Side-chain replacements in a minibinder against a bacterial isomerase

The target was bacterial 2-hydroxychromene-2-carboxylate isomerase.

Target sequence: MSPAPIEFWFDLTSPYAYFAGLEVDALAARHGRTVHWKPFLLGVIFKTTGSSPLTAQPLKGDYARRDWVRLARLAGVPFTLRDDFPLRTQVPARMVLAVEAEAGIVTAGKVAKRLLDALFGEGADIANAEIAAALASGMGFDRSSLIAASGDLHWREALQRRCAEAVERGICGSPWIVIGDEPFWGADRLEMAERWLTTGGW

Starting minibinder sequence: SLMSFEELMEALENALESGDMDAIKRLHIIAALLFGDFDDIDYSDFGAGGGFSDAEYAARARAMLAMLRARQRRQQ

Modelled complex:
Amino acid sequence: MSPAPIEFWFDLTSPYAYFAGLEVDALAARHGRTVHWKPFLLGVIFKTTGSSPLTAQPLKGDYARRDWVRLARLAGVPFTLRDDFPLRTQVPARMVLAVEAEAGIVTAGKVAKRLLDALFGEGADIANAEIAAALASGMGFDRSSLIAASGDLHWREALQRRCAEAVERGICGSPWIVIGDEPFWGADRLEMAERWLTTGGW
Amino acid sequence: SLMSFEELMEALENALESGDMDAIKRLHIIAALLFGDFDDIDYSDFGAGGGFSDAEYAARARAMLAMLRARQRRQQ
């Protein structure tokens, strides 16, 4: 039997998910695995933990902005932080769930990555349903159907269930990578996660 | 897999009885997401620093349990 996909839990408004998203598919492919890109809302986690977005935190916010710029330089990719950051990402998250149901996890992951790249690489307002749908439609999806899905009760409830699952499983941040039963929190844990795949764990 | 309605009610009751604040915080949010009016929850409440006090979490959990019990009666 093929091993289960590597799980990549993320909020579309997470800069570290953008950076991890640059590598996670290639990491998985090197080991014959696929990635299940699982959107959730980090704000739900913050309500559970009492935490807040890094940019709202004294001292840490300044460091985080420096770290993101530094990560972008290291990776050779653009980085733009919108003035209205953090974004409310329920709309595009619901679109990713709808794409997954229609076309499977690989296609949904490509849509999710495109949305992260648009937000953090291009400064696009992916909270806007028309903008998010246009970005996803470049991969063959109907814009009107995606916009409808983003407001539909079915997908609102699906995202709520996804967020409940995140809390239940103890997910405390974004990105959150799961290999088998083992979690790795953060873009800075990708190397350790790959060692886990290689060695079978320690 | 996600907790059933009955499992969630039992877990929430147990957490409130024991004063397990970590469980109380987790379980009331799960209940709100699965069975409550989550659409009315302001994202800024989840993104604001500081969260609620322990007493506020306990009060919200008790209100949620009362709502779940009322919902159970309507389903009978």

Every structure and outcome described here came from prediction, and none was measured.

Round 1. R26I, D45S and F46W together ranked worse than the starting design, which remained the parent. In the parent, binder Arg26 rested against target Val167, Asp45 grazed target Lys47, and binder Phe46 lay on target Gly43. The variant could not be placed reliably on the target, so its contacts were unknown and no single replacement could be blamed.

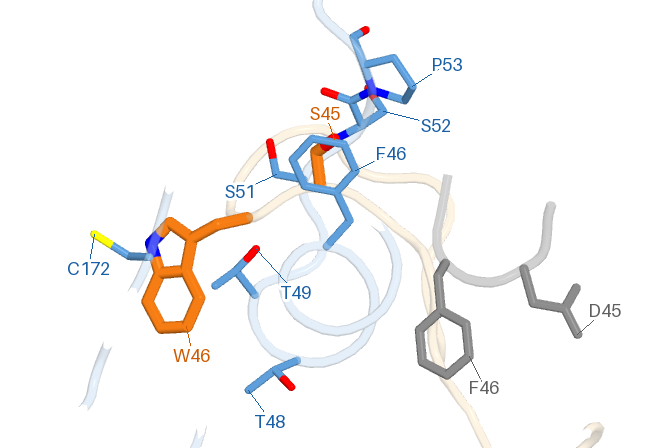
F46W and D45S near target Phe46, Thr48 and Pro53, with the variant laid onto the parent's pose, old side chains in gray, new ones in orange and target residues in blue. These views use one predicted model apiece and draw its polar contacts as dashes; a bond that most other predictions lack is treated as absent in the text.

Round 2. L2H was predicted to be harmful and was dropped. Leu2, in the binder's opening loop, had packed against Arg161, Ala164 and Glu165 on a target helix. With histidine, the binding arrangement became uncertain. A polar ring may have been a poor match for the alanine and the aliphatic stems of its charged neighbors.

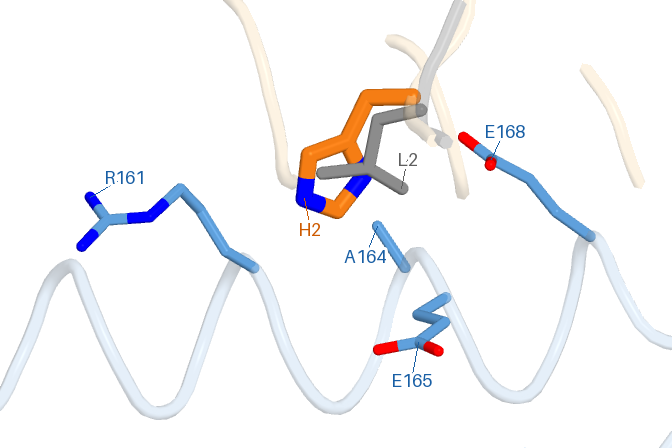
L2H beside target Arg161, Ala164, Glu165 and Glu168.

Round 3. L34I was disfavored by the calculation, leaving the parent unchanged. Leu34, in the binder's second helix, had contacted target Arg161 and Ala164, whereas the variant yielded no dependable model of the complex. Isoleucine is equally large but branches closer to the backbone, so shape probably mattered here as well as hydrophobicity.

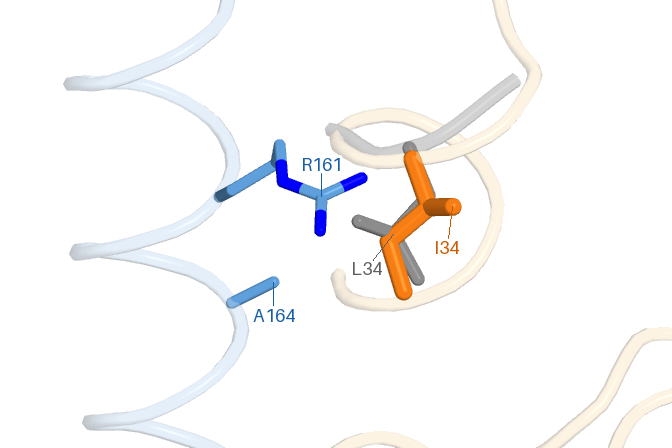
L34I with target Arg161 and Ala164.

Round 4. R26K left predicted binding about the same and was not adopted. Lysine in the binder's second helix packed against target Val167, just as arginine had. Both offer a long aliphatic stem ending in a positive charge, which may explain why either served.

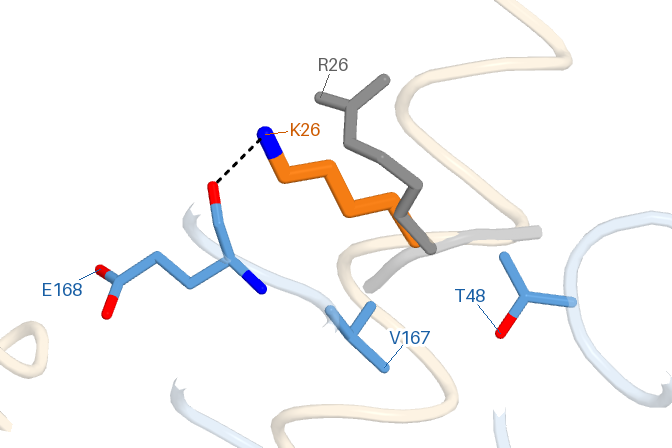
R26K near target Thr48, Val167 and Glu168.

Round 5. With F35Y, F38K and Y43I, predicted binding was stronger, and this variant became the parent. Binder position 35 had no consistent target contact before or after. In the loop that followed, Lys38 gave up the contact Phe38 had made with target Gln160, while Ile43 packed on target Leu41 and Val44 instead of tyrosine's partner, Gly43. Binder Ser44 also gained a backbone hydrogen bond with target Arg88, and Asp45 a salt bridge to it. Matching isoleucine to aliphatic neighbors plausibly helped, but the replacements were not tested separately.

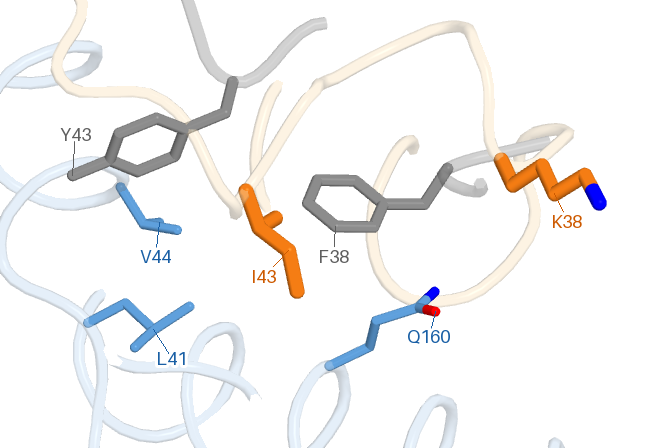
Y43I and F38K with target Leu41, Val44 and Gln160, the old binder laid onto the new pose.

Round 6. S44D ranked better and was carried forward. Ser44, in the binder's loop, had touched target Gln90 and made the backbone hydrogen bond with Arg88. Aspartate instead formed salt bridges with target Arg94 and Arg156, suggesting that this basic patch rewarded a negative charge. Nearby packing shifted too: binder Ile43 exchanged target Val44 for Leu159 and Gln160, and binder Phe46 left target Phe46 and Pro86 while gaining Leu41.

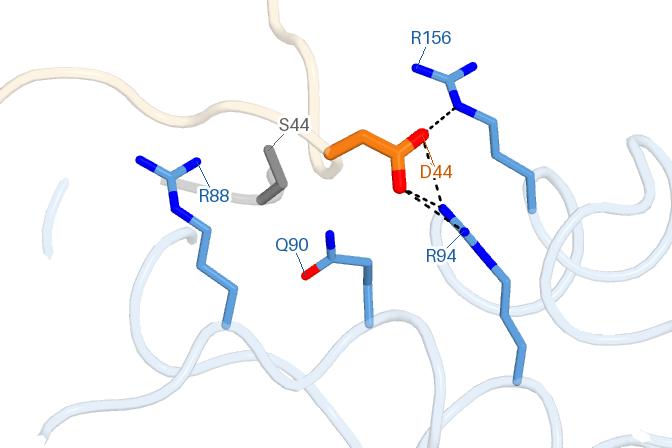
S44D among target Arg88, Gln90, Arg94 and Arg156.

Round 7. F46W, this time alone, weakened predicted binding and was discarded. Binder Phe46 had lain across target Leu41, Gly43 and Val44, but tryptophan kept only Gly43. Binder Asp44 lost its salt bridge to target Arg156, and Met3 its packing on target Glu168. The larger ring apparently fitted less well and may have disturbed how the binder sat.

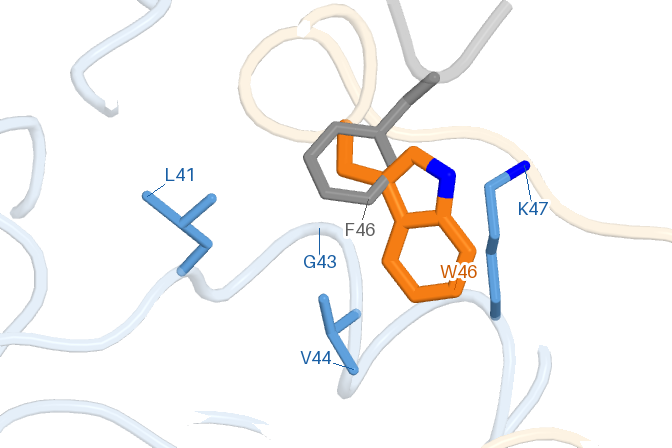
F46W beside target Leu41, Gly43, Val44 and Lys47.

Round 8. The calculation disfavored Y57W, so the parent stood. Tyr57, in the binder's third helix, had hydrogen-bonded to the backbone of target Lys47; tryptophan, which lacks the hydroxyl, only brushed that residue. The binder shifted on the target, losing the Asp44 salt bridge to target Arg94 and the Ile43 contact with target Gln160. A new salt bridge from binder Asp40 to target Arg156, and relief of the like-charge approach of binder Lys38 to that arginine, evidently did not compensate.

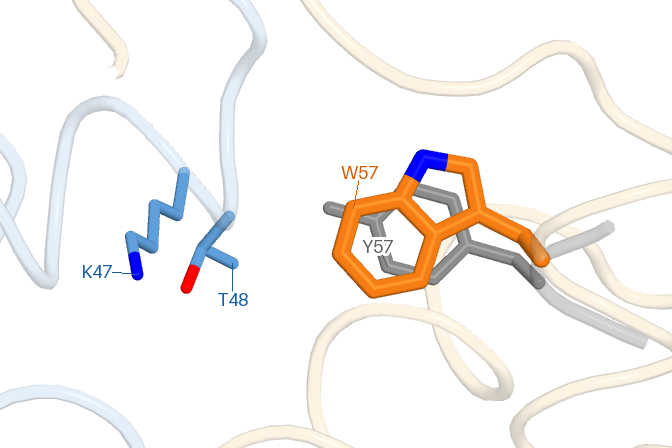
Y57W next to target Lys47 and Thr48.

Round 9. F46W, G49E and Y57W in combination ranked worse and were not kept. Binder Trp46 packed on target Lys47 in place of Leu41, Gly43 and Val44, and Trp57 again lacked tyrosine's hydrogen bond. Loop position 49 had no persistent partner as either glycine or glutamate. Binder Asp44 gained a backbone hydrogen bond with target Arg88, but Leu2 lost target Arg161. The result agreed with each tryptophan's showing alone and said little about the glutamate.

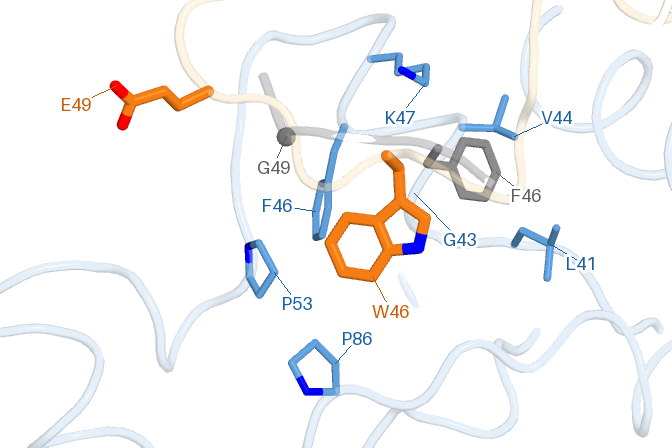
F46W and G49E near target Leu41, Gly43, Val44, Phe46, Lys47 and Pro53.

Round 10. A48M was predicted to be helpful and gave the next parent. Ala48, in the binder's loop, had scarcely reached target Lys47. Methionine extended to target Leu42, Phe46, Pro53 and Pro86, so its long, flexible side chain probably filled a hydrophobic site that alanine had left unused. Binder Ile43 also gained packing on target Arg156, while binder Phe46 lost target Leu41.

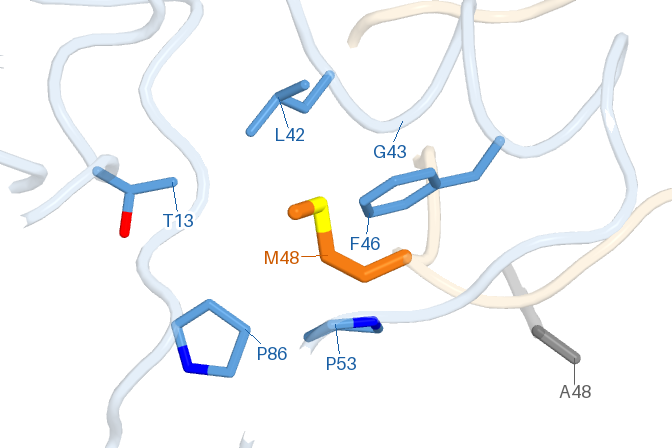
A48M with target Leu42, Phe46, Pro53 and Pro86, the old binder laid onto the new pose.

Round 11. G49E by itself was predicted to be harmless but no improvement, and glycine stayed. Binder Gly49 had lightly touched target Phe46, Lys47 and Ser51; glutamate merely skimmed Lys47, forming no salt bridge. Binder Asp45 and Phe46 gained backbone hydrogen bonds with target Arg88, and Phe52 met target Lys47, while Ile43 lost target Arg156. These rearrangements brought no net predicted benefit.

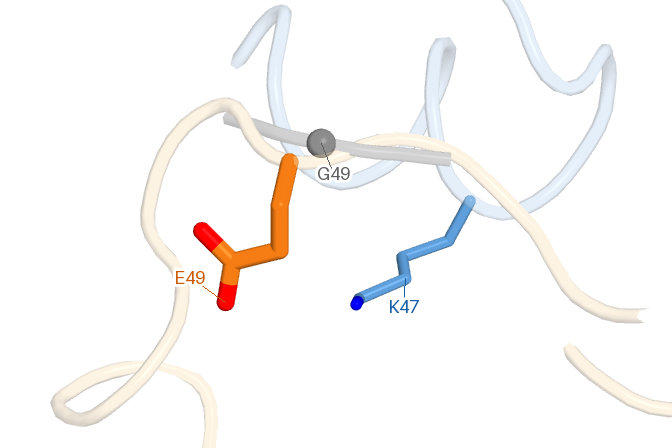
G49E beside target Lys47.

Round 12. R26I alone made predicted binding far weaker and was rejected. In this parent, binder Arg26 packed against target Thr48 and Val167, and the shorter isoleucine hardly reached either. Packing was also lost between binder Leu33 and target Gln160, Ile43 and target Arg156, and Met48 and target Phe46. Since lysine had been tolerated, the position seemed to need length, positive charge or both.

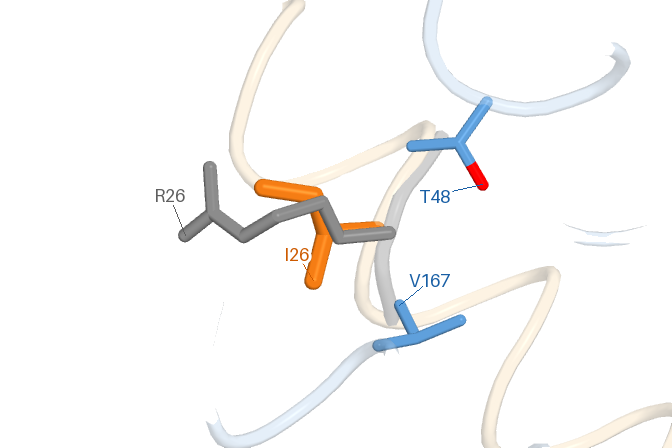
R26I with target Thr48 and Val167.

Round 13. L2V and F46L together were favored by the calculation, and both entered the parent. Binder Val2 retained target Ala164 and Glu165 but not Arg161. Leu46 retained target Gly43 and Val44 without phenylalanine's contact to Lys47. Elsewhere, binder Phe52 packed on target Lys47, Ile29 reached target Thr48, and Tyr57 added a hydrogen bond to the Thr48 backbone, although Asp44 lost a backbone hydrogen bond with target Gln90. The smaller side chains may have let their neighbors settle closer, but neither could be credited individually.

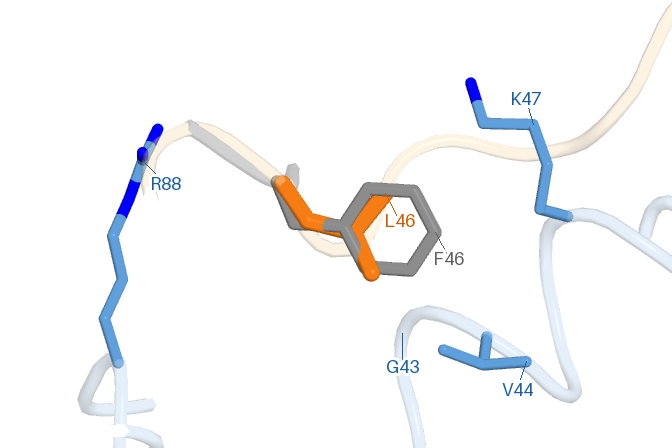
F46L near target Gly43, Val44, Lys47 and Arg88.

Round 14. D42H with G50A ranked far worse, and neither was retained. Binder Asp42 had formed a salt bridge with target Arg156, whereas histidine found no regular partner. Binder Gly50 had made a backbone hydrogen bond with target Lys47, which alanine only grazed, perhaps because the loop needed glycine's freedom. Binder Leu33 and Ile43 also lost some packing, though Asp44 gained a salt bridge to target Arg88. Either replacement, or both, could have caused the decline.

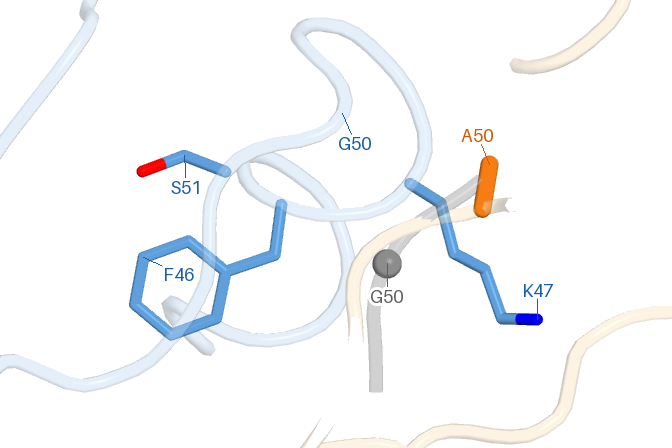
G50A near target Phe46, Lys47, Gly50 and Ser51.

Round 15. Under K25R and L46F, predicted binding was much weaker, so the parent was kept. Arg25, in the binder's second helix, packed on target Thr48, which lysine had hardly touched. Binder Phe46 kept target Gly43 and Val44 and regained Lys47. However, binder Phe52 lost target Lys47, Tyr57 lost its bond to the target Thr48 backbone, and Met48 lost target Leu42. This partly reversed round 13 and hinted that the ring displaced useful contacts, although Arg25 might have contributed.

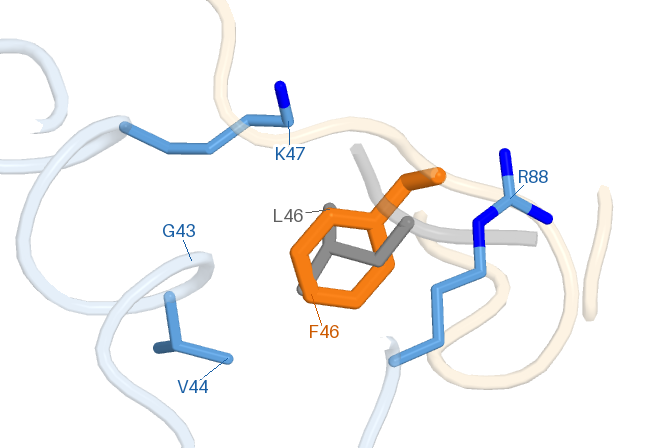
L46F with target Gly43, Val44, Lys47 and Arg88.

Round 16. The set D44E, L46M and Y57V was predicted to be harmful and was set aside. Binder Glu44 kept the salt bridge to target Arg94 but only packed against Arg156, and lacked aspartate's hydrogen bond to Gln90. Met46 traded target Val44 for Lys47, and Val57 lost tyrosine's hydrogen bonds altogether. Binder Asp42 also lost its salt bridge to target Arg156. New backbone hydrogen bonds with target Arg88 and Gln90 apparently could not offset these losses, whose separate costs remained unknown.

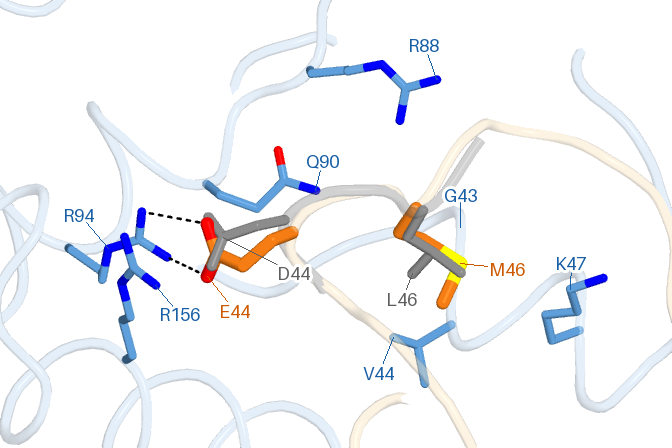
L46M and D44E among target Gly43, Val44, Lys47, Arg88, Gln90, Arg94 and Arg156.

Round 17. L46W ranked far worse than the parent and was not adopted. Binder Leu46 had covered target Gly43 and Val44; tryptophan packed on Val44 and Lys47 instead. The loop gained backbone hydrogen bonds with target Arg88 and Gln90, but binder Asp45 lost its salt bridge to Arg88, Ile43 left target Arg156, and Leu33 left target Val44. As in round 7, the bulky indole seemed to rearrange the loop at the expense of other contacts.

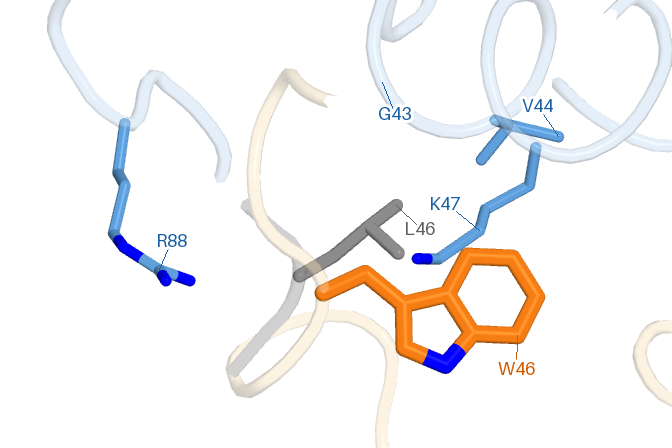
L46W beside target Gly43, Val44, Lys47 and Arg88.

The best design overall came from round 13 and carried L2V, F35Y, F38K, Y43I, S44D, F46L and A48M. It ranked far better than the starting design, and its interface was predicted with confidence.

Final sequence: SVMSFEELMEALENALESGDMDAIKRLHIIAALLYGDKDDIDIDDLGMGGGFSDAEYAARARAMLAMLRARQRRQQ

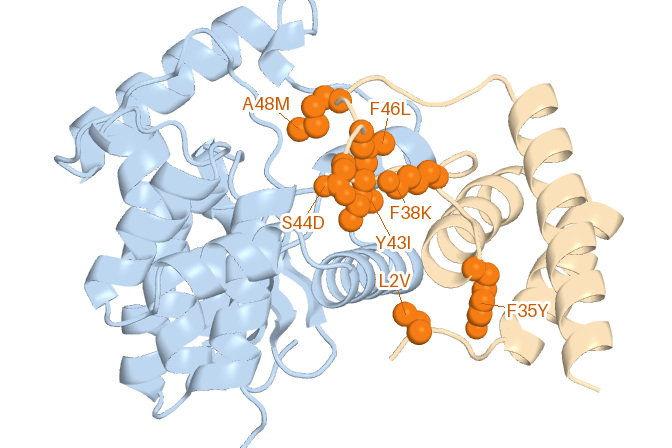
The final complex, with the target in pale blue, the binder in pale orange and side chains that differed from the start as orange spheres.

Against this target, the predictions favored a binder loop that combined negative charge with well-fitted aliphatic side chains. Asp44 paired with target Arg94 and Arg156, flanked by Asp42 at target Arg156 and Asp45 at target Arg88. Binder Met48 reached the hydrophobic site around target Leu42, Phe46, Pro53 and Pro86, Ile43 lay against target Leu41 and Leu159, and Leu46 covered target Gly43 and Val44. Asp44 and Met48 had the clearest support, each having improved the prediction alone.

Along the target helix from Gln160 to Glu168, the favored design placed binder Val2, Met3, Ile30, Leu33 and Leu34, with a long basic residue at position 26 against target Val167. Binder Gly50 and Tyr57 supplied hydrogen bonds around target Lys47 and Thr48, with Ile29 and Phe52 packing alongside.

The predictions argued against tryptophan at binder positions 46 and 57, isoleucine at 26 and 34, and histidine at 2. Changing Asp42 or Gly50, lengthening Asp44 and restoring phenylalanine at 46 were also suspect, though tested only in combinations. Extra backbone hydrogen bonds with target Arg88 did not by themselves signal stronger predicted binding; the calculation tended to favor preserving the loop's packing and salt bridges.